Designing a minibinder against ribonuclease VapC

The site on this target, ribonuclease VapC from Gammaproteobacteria, poses a problem of mixed chemistry. Its helices and loops present leucine, isoleucine and alanine alongside lysine and arginine. A binder has to cover the nonpolar surface without stranding nearby charges away from water or a partner.

The target sequence is: MRYLLDTNIVIAAIKKQPAVLTKMADIQTSNLILSPIVLGELELGVLKSKWQKANAERLLIIKKRLPLIPLNAETSYHYGKLRAQLELQGTPIGANDYWIAAHTISLHAVLVTGNIREFARVENLQIENWLEL

The starting binder, 64 residues long, is: QSKEEEKEILINAYLFFKELLKVEDDDDDDDDEDDNDWDGPFSKENIKFLKKLLKRLRRIVLSQ

A model of the two together, with the target as the first chain:
Amino acid sequence: MRYLLDTNIVIAAIKKQPAVLTKMADIQTSNLILSPIVLGELELGVLKSKWQKANAERLLIIKKRLPLIPLNAETSYHYGKLRAQLELQGTPIGANDYWIAAHTISLHAVLVTGNIREFARVENLQIENWLEL
Amino acid sequence: QSKEEEKEILINAYLFFKELLKVEDDDDDDDDEDDNDWDGPFSKENIKFLKKLLKRLRRIVLSQ
Repeated sequence: MRYLLDTNIVIAAIKKQPAVLTKMADIQTSNLILSPIVLGELELGVLKSKWQKANAERLLIIKKRLPLIPLNAETSYHYGKLRAQLELQGTPIGANDYWIAAHTISLHAVLVTGNIREFARVENLQIENWLEL
Repeated sequence: QSKEEEKEILINAYLFFKELLKVEDDDDDDDDEDDNDWDGPFSKENIKFLKKLLKRLRRIVLSQ
């Protein structure tokens, strides 16, 4: 089973949150995956941070260890489908969150995120919150 | 094979977390006023937890 790590989970790992580290220690590293959308958010956060050099070094550790899985046409299909559904329901989520959810679904992965309420609106999305044991 | 896979998982976790600890030792307690998640405070309790986890992982990895 592959686990797609949301931005807040990667930052929690960098900050050594015990629940997140414990989970990561039980999973093969090739099954802890990054979306380009999540990596873009992490890169933006580093560039906006006060401690850019140190934070870039922390992000480099993540980039070296965790596989980055590209988007493809199936991602785009799921993006259109789930976004249309949520807009029709009047329950929008963040612009990047549509892509993160679509990428997770297209890979048949589990999304790991602290934003359970936001992503719970997406049908057929498997979600875990490693910030809560 | 299952035992080999479990050992590889623990080796990779050990190496990953060891790298995380080295960077964090230099930056503790420097900034907690920014709302950027990257610049929030690093918990001394979390660092202590990671050091204990590393000792446990190292022991398991070195045991045959």

The binder has two helices joined by a long, acidic loop. The first helix lies against target residues including M24, A25 and I61, the loop sets W38 among target I11, I14, L42 and V46, and the second helix meets target K16, P18 and L21. All structures here are predicted, and every binding outcome is computed from them rather than measured. Each variant is made from the best design so far and compared with it, and edits always name binder residues.

The first variant combines I9M and E19P, and the predicted outcome for engagement of the target is a loss. Binder I9 originally rests against target D26, I27 and Q28, while binder E19 touches target I61 and forms salt bridges with K64 and R65. The variant cannot be placed reliably, so its contacts are unknown. Proline removes the charge and tends to disrupt a helix, making it a plausible cause, but the edits are not tested separately. Neither is kept.

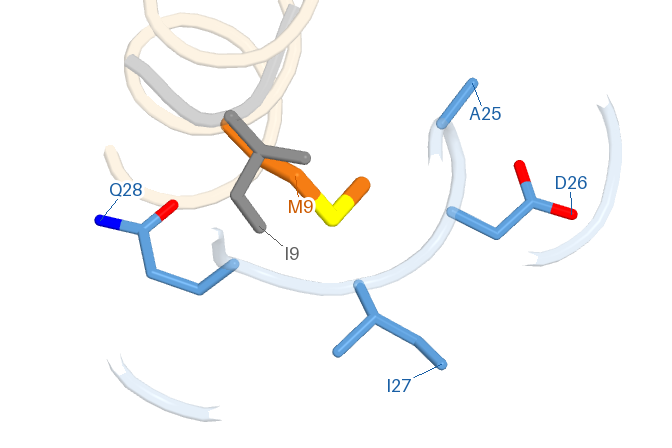
Binder edit I9M beside target A25, D26, I27 and Q28, with the old side chain gray, the new one orange and target residues blue, as in all the close-ups. Only one of the repeated predictions is pictured each time, with dashes for its possible hydrogen bonds; the discussion ignores those that don't recur across predictions.

The D37E mutant should bind about as avidly as the best design so far. The longer acid still touches target I11 but loses a backbone hydrogen bond to K15. Elsewhere in the loop, binder D25 gains salt bridges with target K16 and R58, and binder E24 gains a backbone hydrogen bond to R58. These changes may offset one another, and D37 stays.

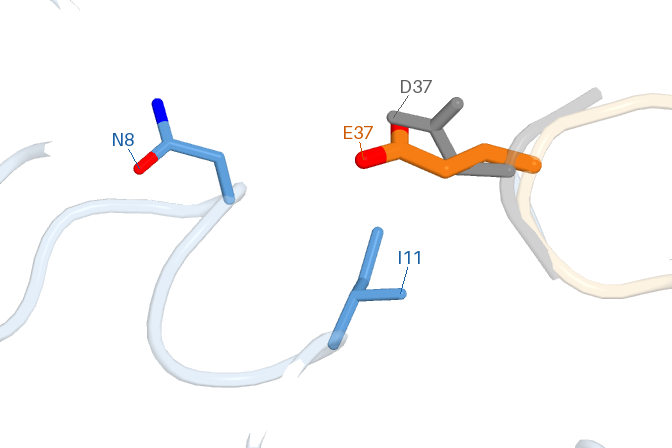
Binder edit D37E with target N8 and I11.

With A13I and L15I together, the binder is predicted to engage the target about as strongly as before. In the first helix, binder I13 reaches target M24 as well as the A25 that alanine touched, and binder I15 settles against target R65, which leucine only grazed. Binder F49 gains target L21, but binder I9 loses target D26 and I27. The added contact seems to be a trade, and both edits are dropped.

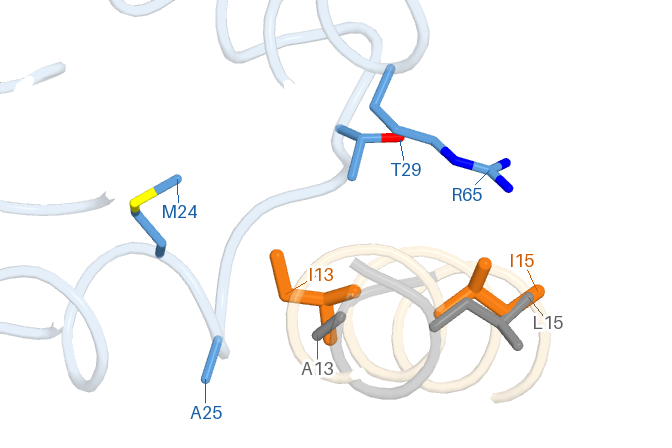
Binder edits A13I and L15I with target M24, A25, T29 and R65.

The computed binding call for E24R is essentially no change. Binder E24, early in the loop, lies against target K16 and forms a salt bridge with it. Arginine gives that up and makes a backbone hydrogen bond to target R58. Since even reversing the charge is tolerated, this salt bridge probably contributes little, as is common for ion pairs exposed to water. E24 remains.

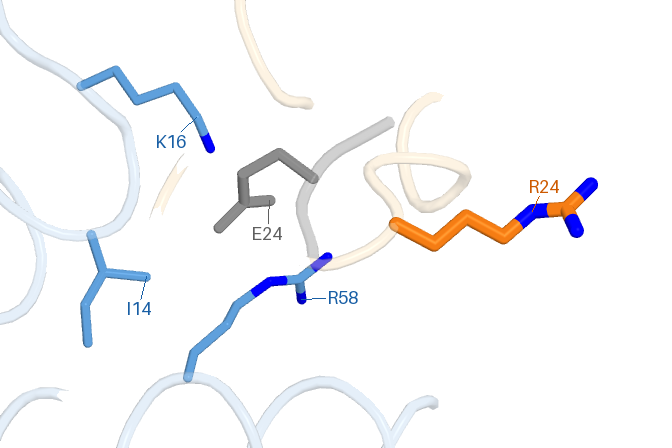
Binder edit E24R with target I14, K16 and R58.

The F49W substitution enhances predicted affinity. In the second helix, binder F49 touches target P18, whereas the larger tryptophan spans both P18 and L21. A broad aromatic face suits a proline ring and a neighbouring leucine, so better nonpolar coverage is the likely explanation. The gain comes despite losses elsewhere, including the salt bridge from binder D27 to target R58 and the backbone hydrogen bond from binder W38 to target K15. W49 is carried forward.

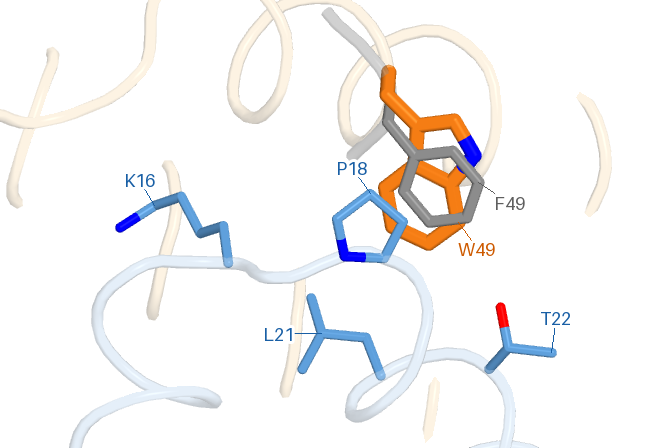
Binder edit F49W with target K16, P18, L21 and T22.

Pairing D34F with G40A improves predicted affinity. Binder D34 only brushes target K50, and the phenylalanine replacing it finds no lasting partner. Binder G40, by now scarcely in contact with target K15, becomes an alanine with a backbone hydrogen bond to it. Binder W38 recovers its own bond to K15, while binder E24 loses its salt bridges. This comparison cannot divide the credit between the two loop edits, and both are kept.

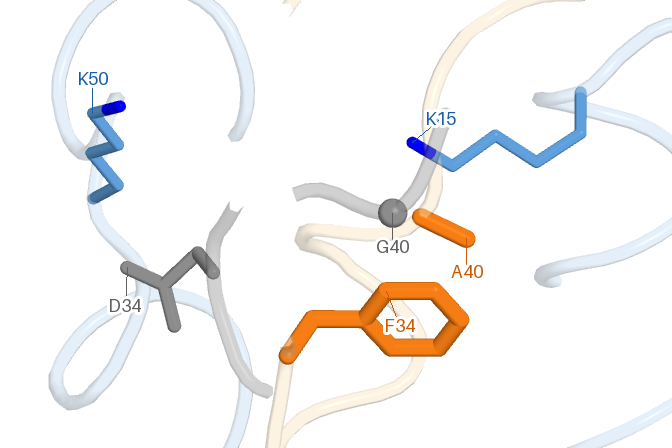
Binder edits G40A and D34F with target K15 and K50.

For N46D, the predicted outcome is a loss. Binder N46, in the second helix, sits against target K16 and P18. Aspartate keeps only P18, and binder F16 also loses target L66. An acid might look attractive beside a lysine, but no salt bridge appears. Perhaps a charge is harder to shield from water here than the neutral amide. N46 is retained.

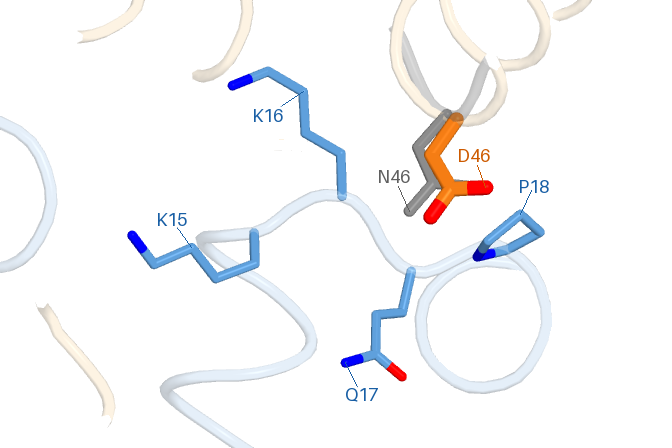
Binder edit N46D with target K15, K16, Q17 and P18.

The mutant carrying F17I and D39Y should bind far less avidly than the best design so far. Binder F17 had covered target L21 and A25, and binder D39 had lain against target S49 and K50, hydrogen bonding to the backbone of K50. No dependable arrangement of the new complex emerges. Losing an aromatic ring in the helix or replacing a small acid with a bulky ring in the loop could each be responsible. Both edits are discarded.

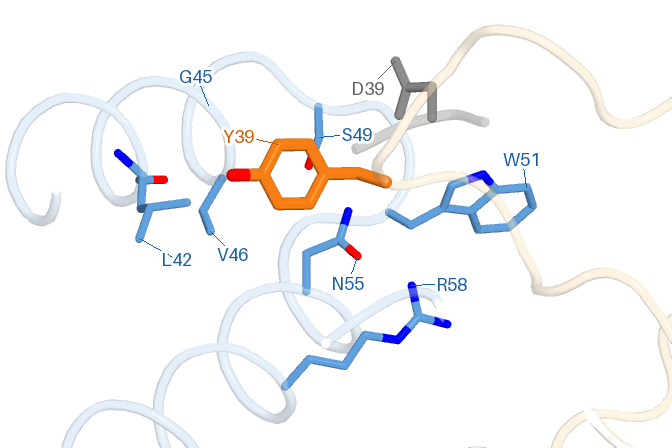
Binder edit D39Y with target residues including G45, V46, S49 and W51.

With L15I alone, the binder is expected to engage the target about as strongly as the best design so far. Isoleucine again turns a glancing contact with target R65 into a fuller one, and binder N36 gains contact with target G45. As in the earlier pairing with A13I, touching more of this arginine brings no evident benefit. L15 stays.

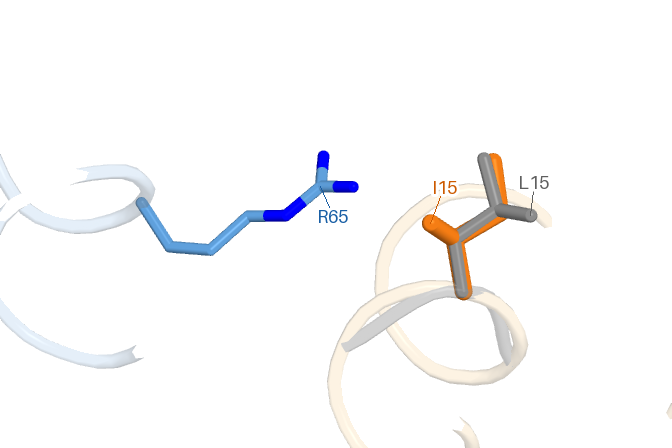
Binder edit L15I with target R65.

The computed call for A40G is a loss. This edit restores the original glycine while leaving F34 in place, so it shows that alanine itself helps in this design. Both residues make the backbone hydrogen bond to target K15, so the contacts do not explain the difference. One possibility is that alanine restricts the loop's freedom and lowers the cost of ordering it on the target. A40 is kept.

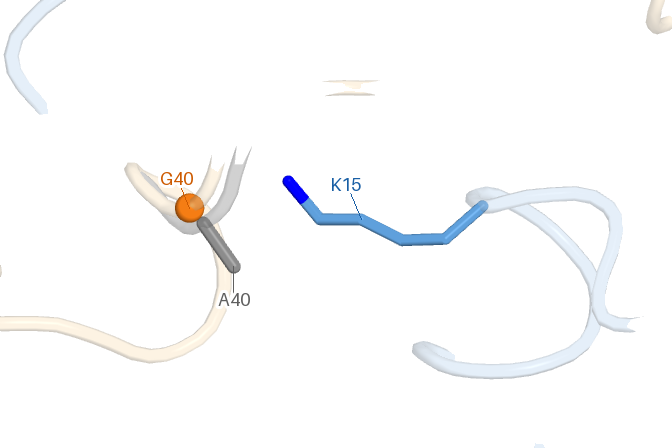
Binder edit A40G with target K15.

Together, V23Q and W49I sharply reduce predicted affinity. Binder V23 lies along target E57 and R58, whereas glutamine shifts to I61. At binder position 49, isoleucine holds target P18 but gives up L21. Other contacts rearrange, with binder L20 moving from target I61 to L21. The result fits the value of a large ring at position 49, although the glutamine may share the blame. Neither edit is adopted.

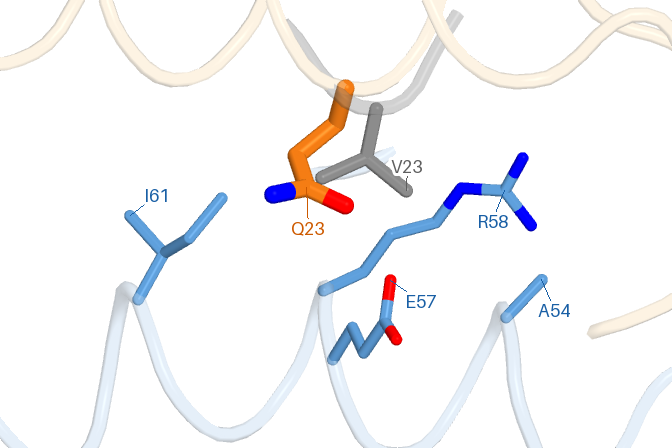
Binder edit V23Q with target A54, E57, R58 and I61.

Combining I9R with S63A leaves predicted affinity about as it is. Binder R9 preserves the isoleucine's contacts with target D26, I27 and Q28 and adds a hydrogen bond to the backbone of A25. Binder E5 also gains a backbone hydrogen bond to target Q28. Binder position 63, near the end of the chain, stays clear of the target with either side chain. The new bonds may only repay the cost of taking polar groups out of water, and the pair is not carried forward.

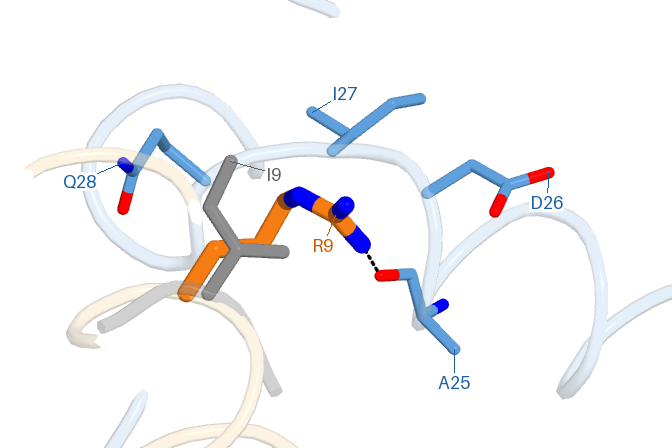
Binder edit I9R with target A25, D26, I27 and Q28.

The predicted outcome of V23R with N46V is a large loss. Binder V23 had rested against target E57 and R58, and binder N46 against target K16 and P18, but the model finds no convincing placement for the variant. Arginine brings bulk and positive charge beside target R58, while valine removes an amide and is less suited to a helix. Either could matter, and both are rejected.

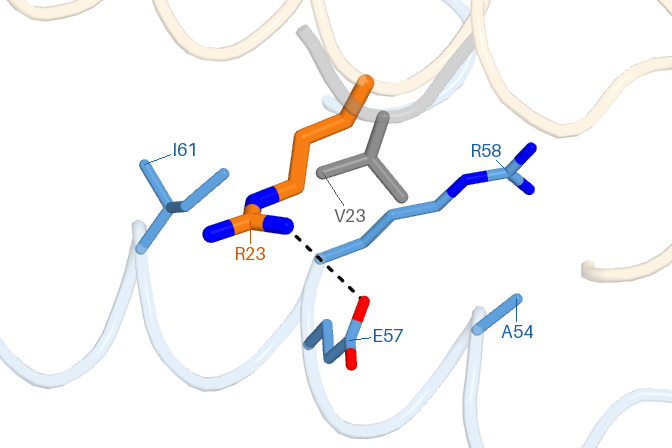
Binder edit V23R with target A54, E57, R58 and I61.

The mutant with I9Y and W38N should bind much less avidly than the best design so far, and its position on the target is uncertain. Binder I9 had met target D26, I27 and Q28. Binder W38 had nestled among target I11, I14, L42, G45, V46 and N55, with a backbone hydrogen bond to K15. A small polar asparagine would leave much of that nonpolar surface uncovered, which is the likelier cause, though the tyrosine is not tested alone. Neither edit is kept.

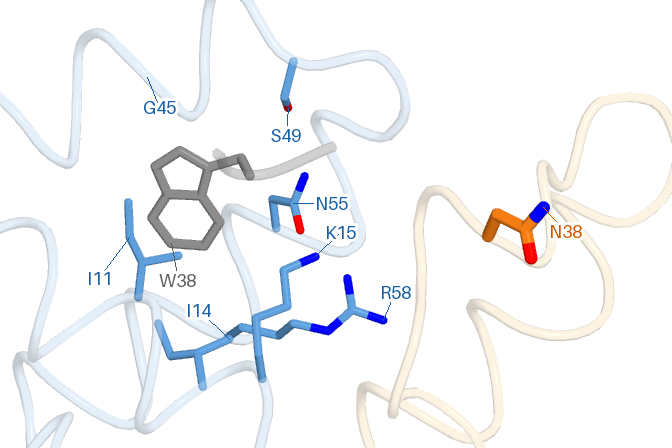
Binder edit W38N, with the variant laid onto the earlier design's pose, among target residues including I11, I14, K15 and G45.

The D27G variant is predicted to engage the target about as strongly as the best design so far. Binder D27 no longer has a consistent partner at this stage, and glycine just skims target W51. Small shifts elsewhere bring no net advantage. This loop charge appears dispensable, but removing it gains nothing, so D27 remains.

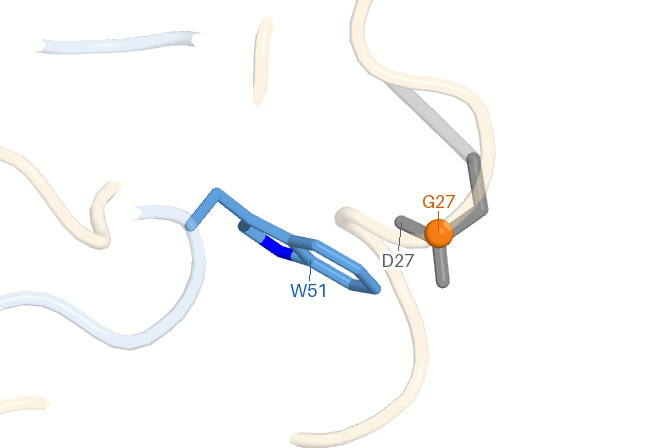
Binder edit D27G with target W51.

The computed call for I9R with L53F is a gain. Binder R9 again keeps target D26, I27 and Q28 and bonds to the backbone of A25, with binder E5 bonding to target Q28. In the second helix, binder L53 made no sustained contact, but phenylalanine reaches target A25, and binder F17 now touches target M24 too. Because I9R was neutral alongside S63A, added nonpolar coverage from F53 is the likely source of the gain, although the two edits may cooperate. Both are kept.

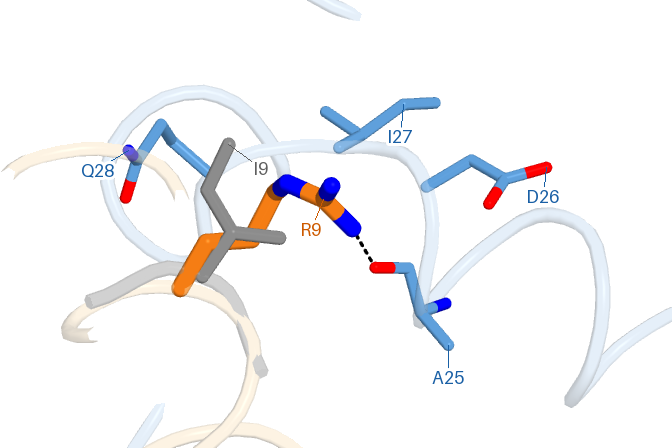
Binder edit I9R with target A25, D26, I27 and Q28.

This last variant is the best overall. It carries I9R, D34F, G40A, F49W and L53F, has a confidently modelled interface, and is predicted to bind far better than the starting design.

Its sequence is: QSKEEEKERLINAYLFFKELLKVEDDDDDDDDEFDNDWDAPFSKENIKWLKKFLKRLRRIVLSQ

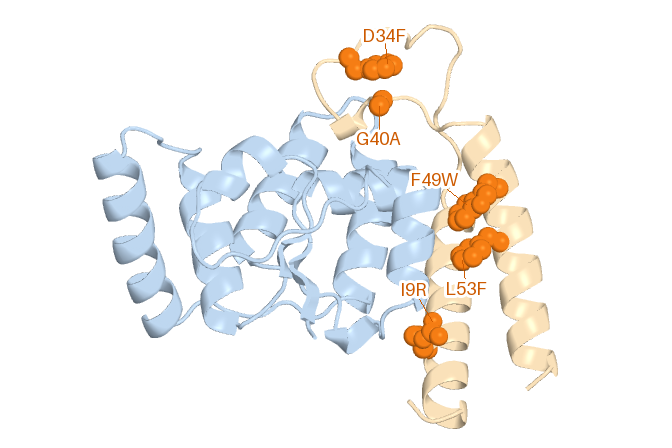
The whole final complex, with the target pale blue, the binder pale orange and the side chains that differ from the start as orange spheres.

For this target, the predictions favor aromatic coverage of the nonpolar patches. The clearest case is tryptophan at binder position 49, over target P18 and L21, with phenylalanine at 53 probably extending the coverage to target A25. Binder F16 and F17 cover the surface around target M24 and I61, and binder W38 and F42 cover that around target I14. Support for these rings comes from their modelled contacts and, for F17 and W38, from losses in paired edits.

The predictions also favor alanine over glycine at binder position 40 and asparagine over aspartate at 46, while position 9 accepts isoleucine or arginine. It is prudent to keep the acids at binder positions 19 and 39, beside target K64, R65 and K50, and the compact valine at 23, although none is tested alone. Changing the loop acids at 24, 27 or 37, or adding contact at 15, offers little. What the predictions suggest avoiding is shrinking the interface aromatics, putting proline in the first helix, and assuming that a nearby lysine will reward an added acid.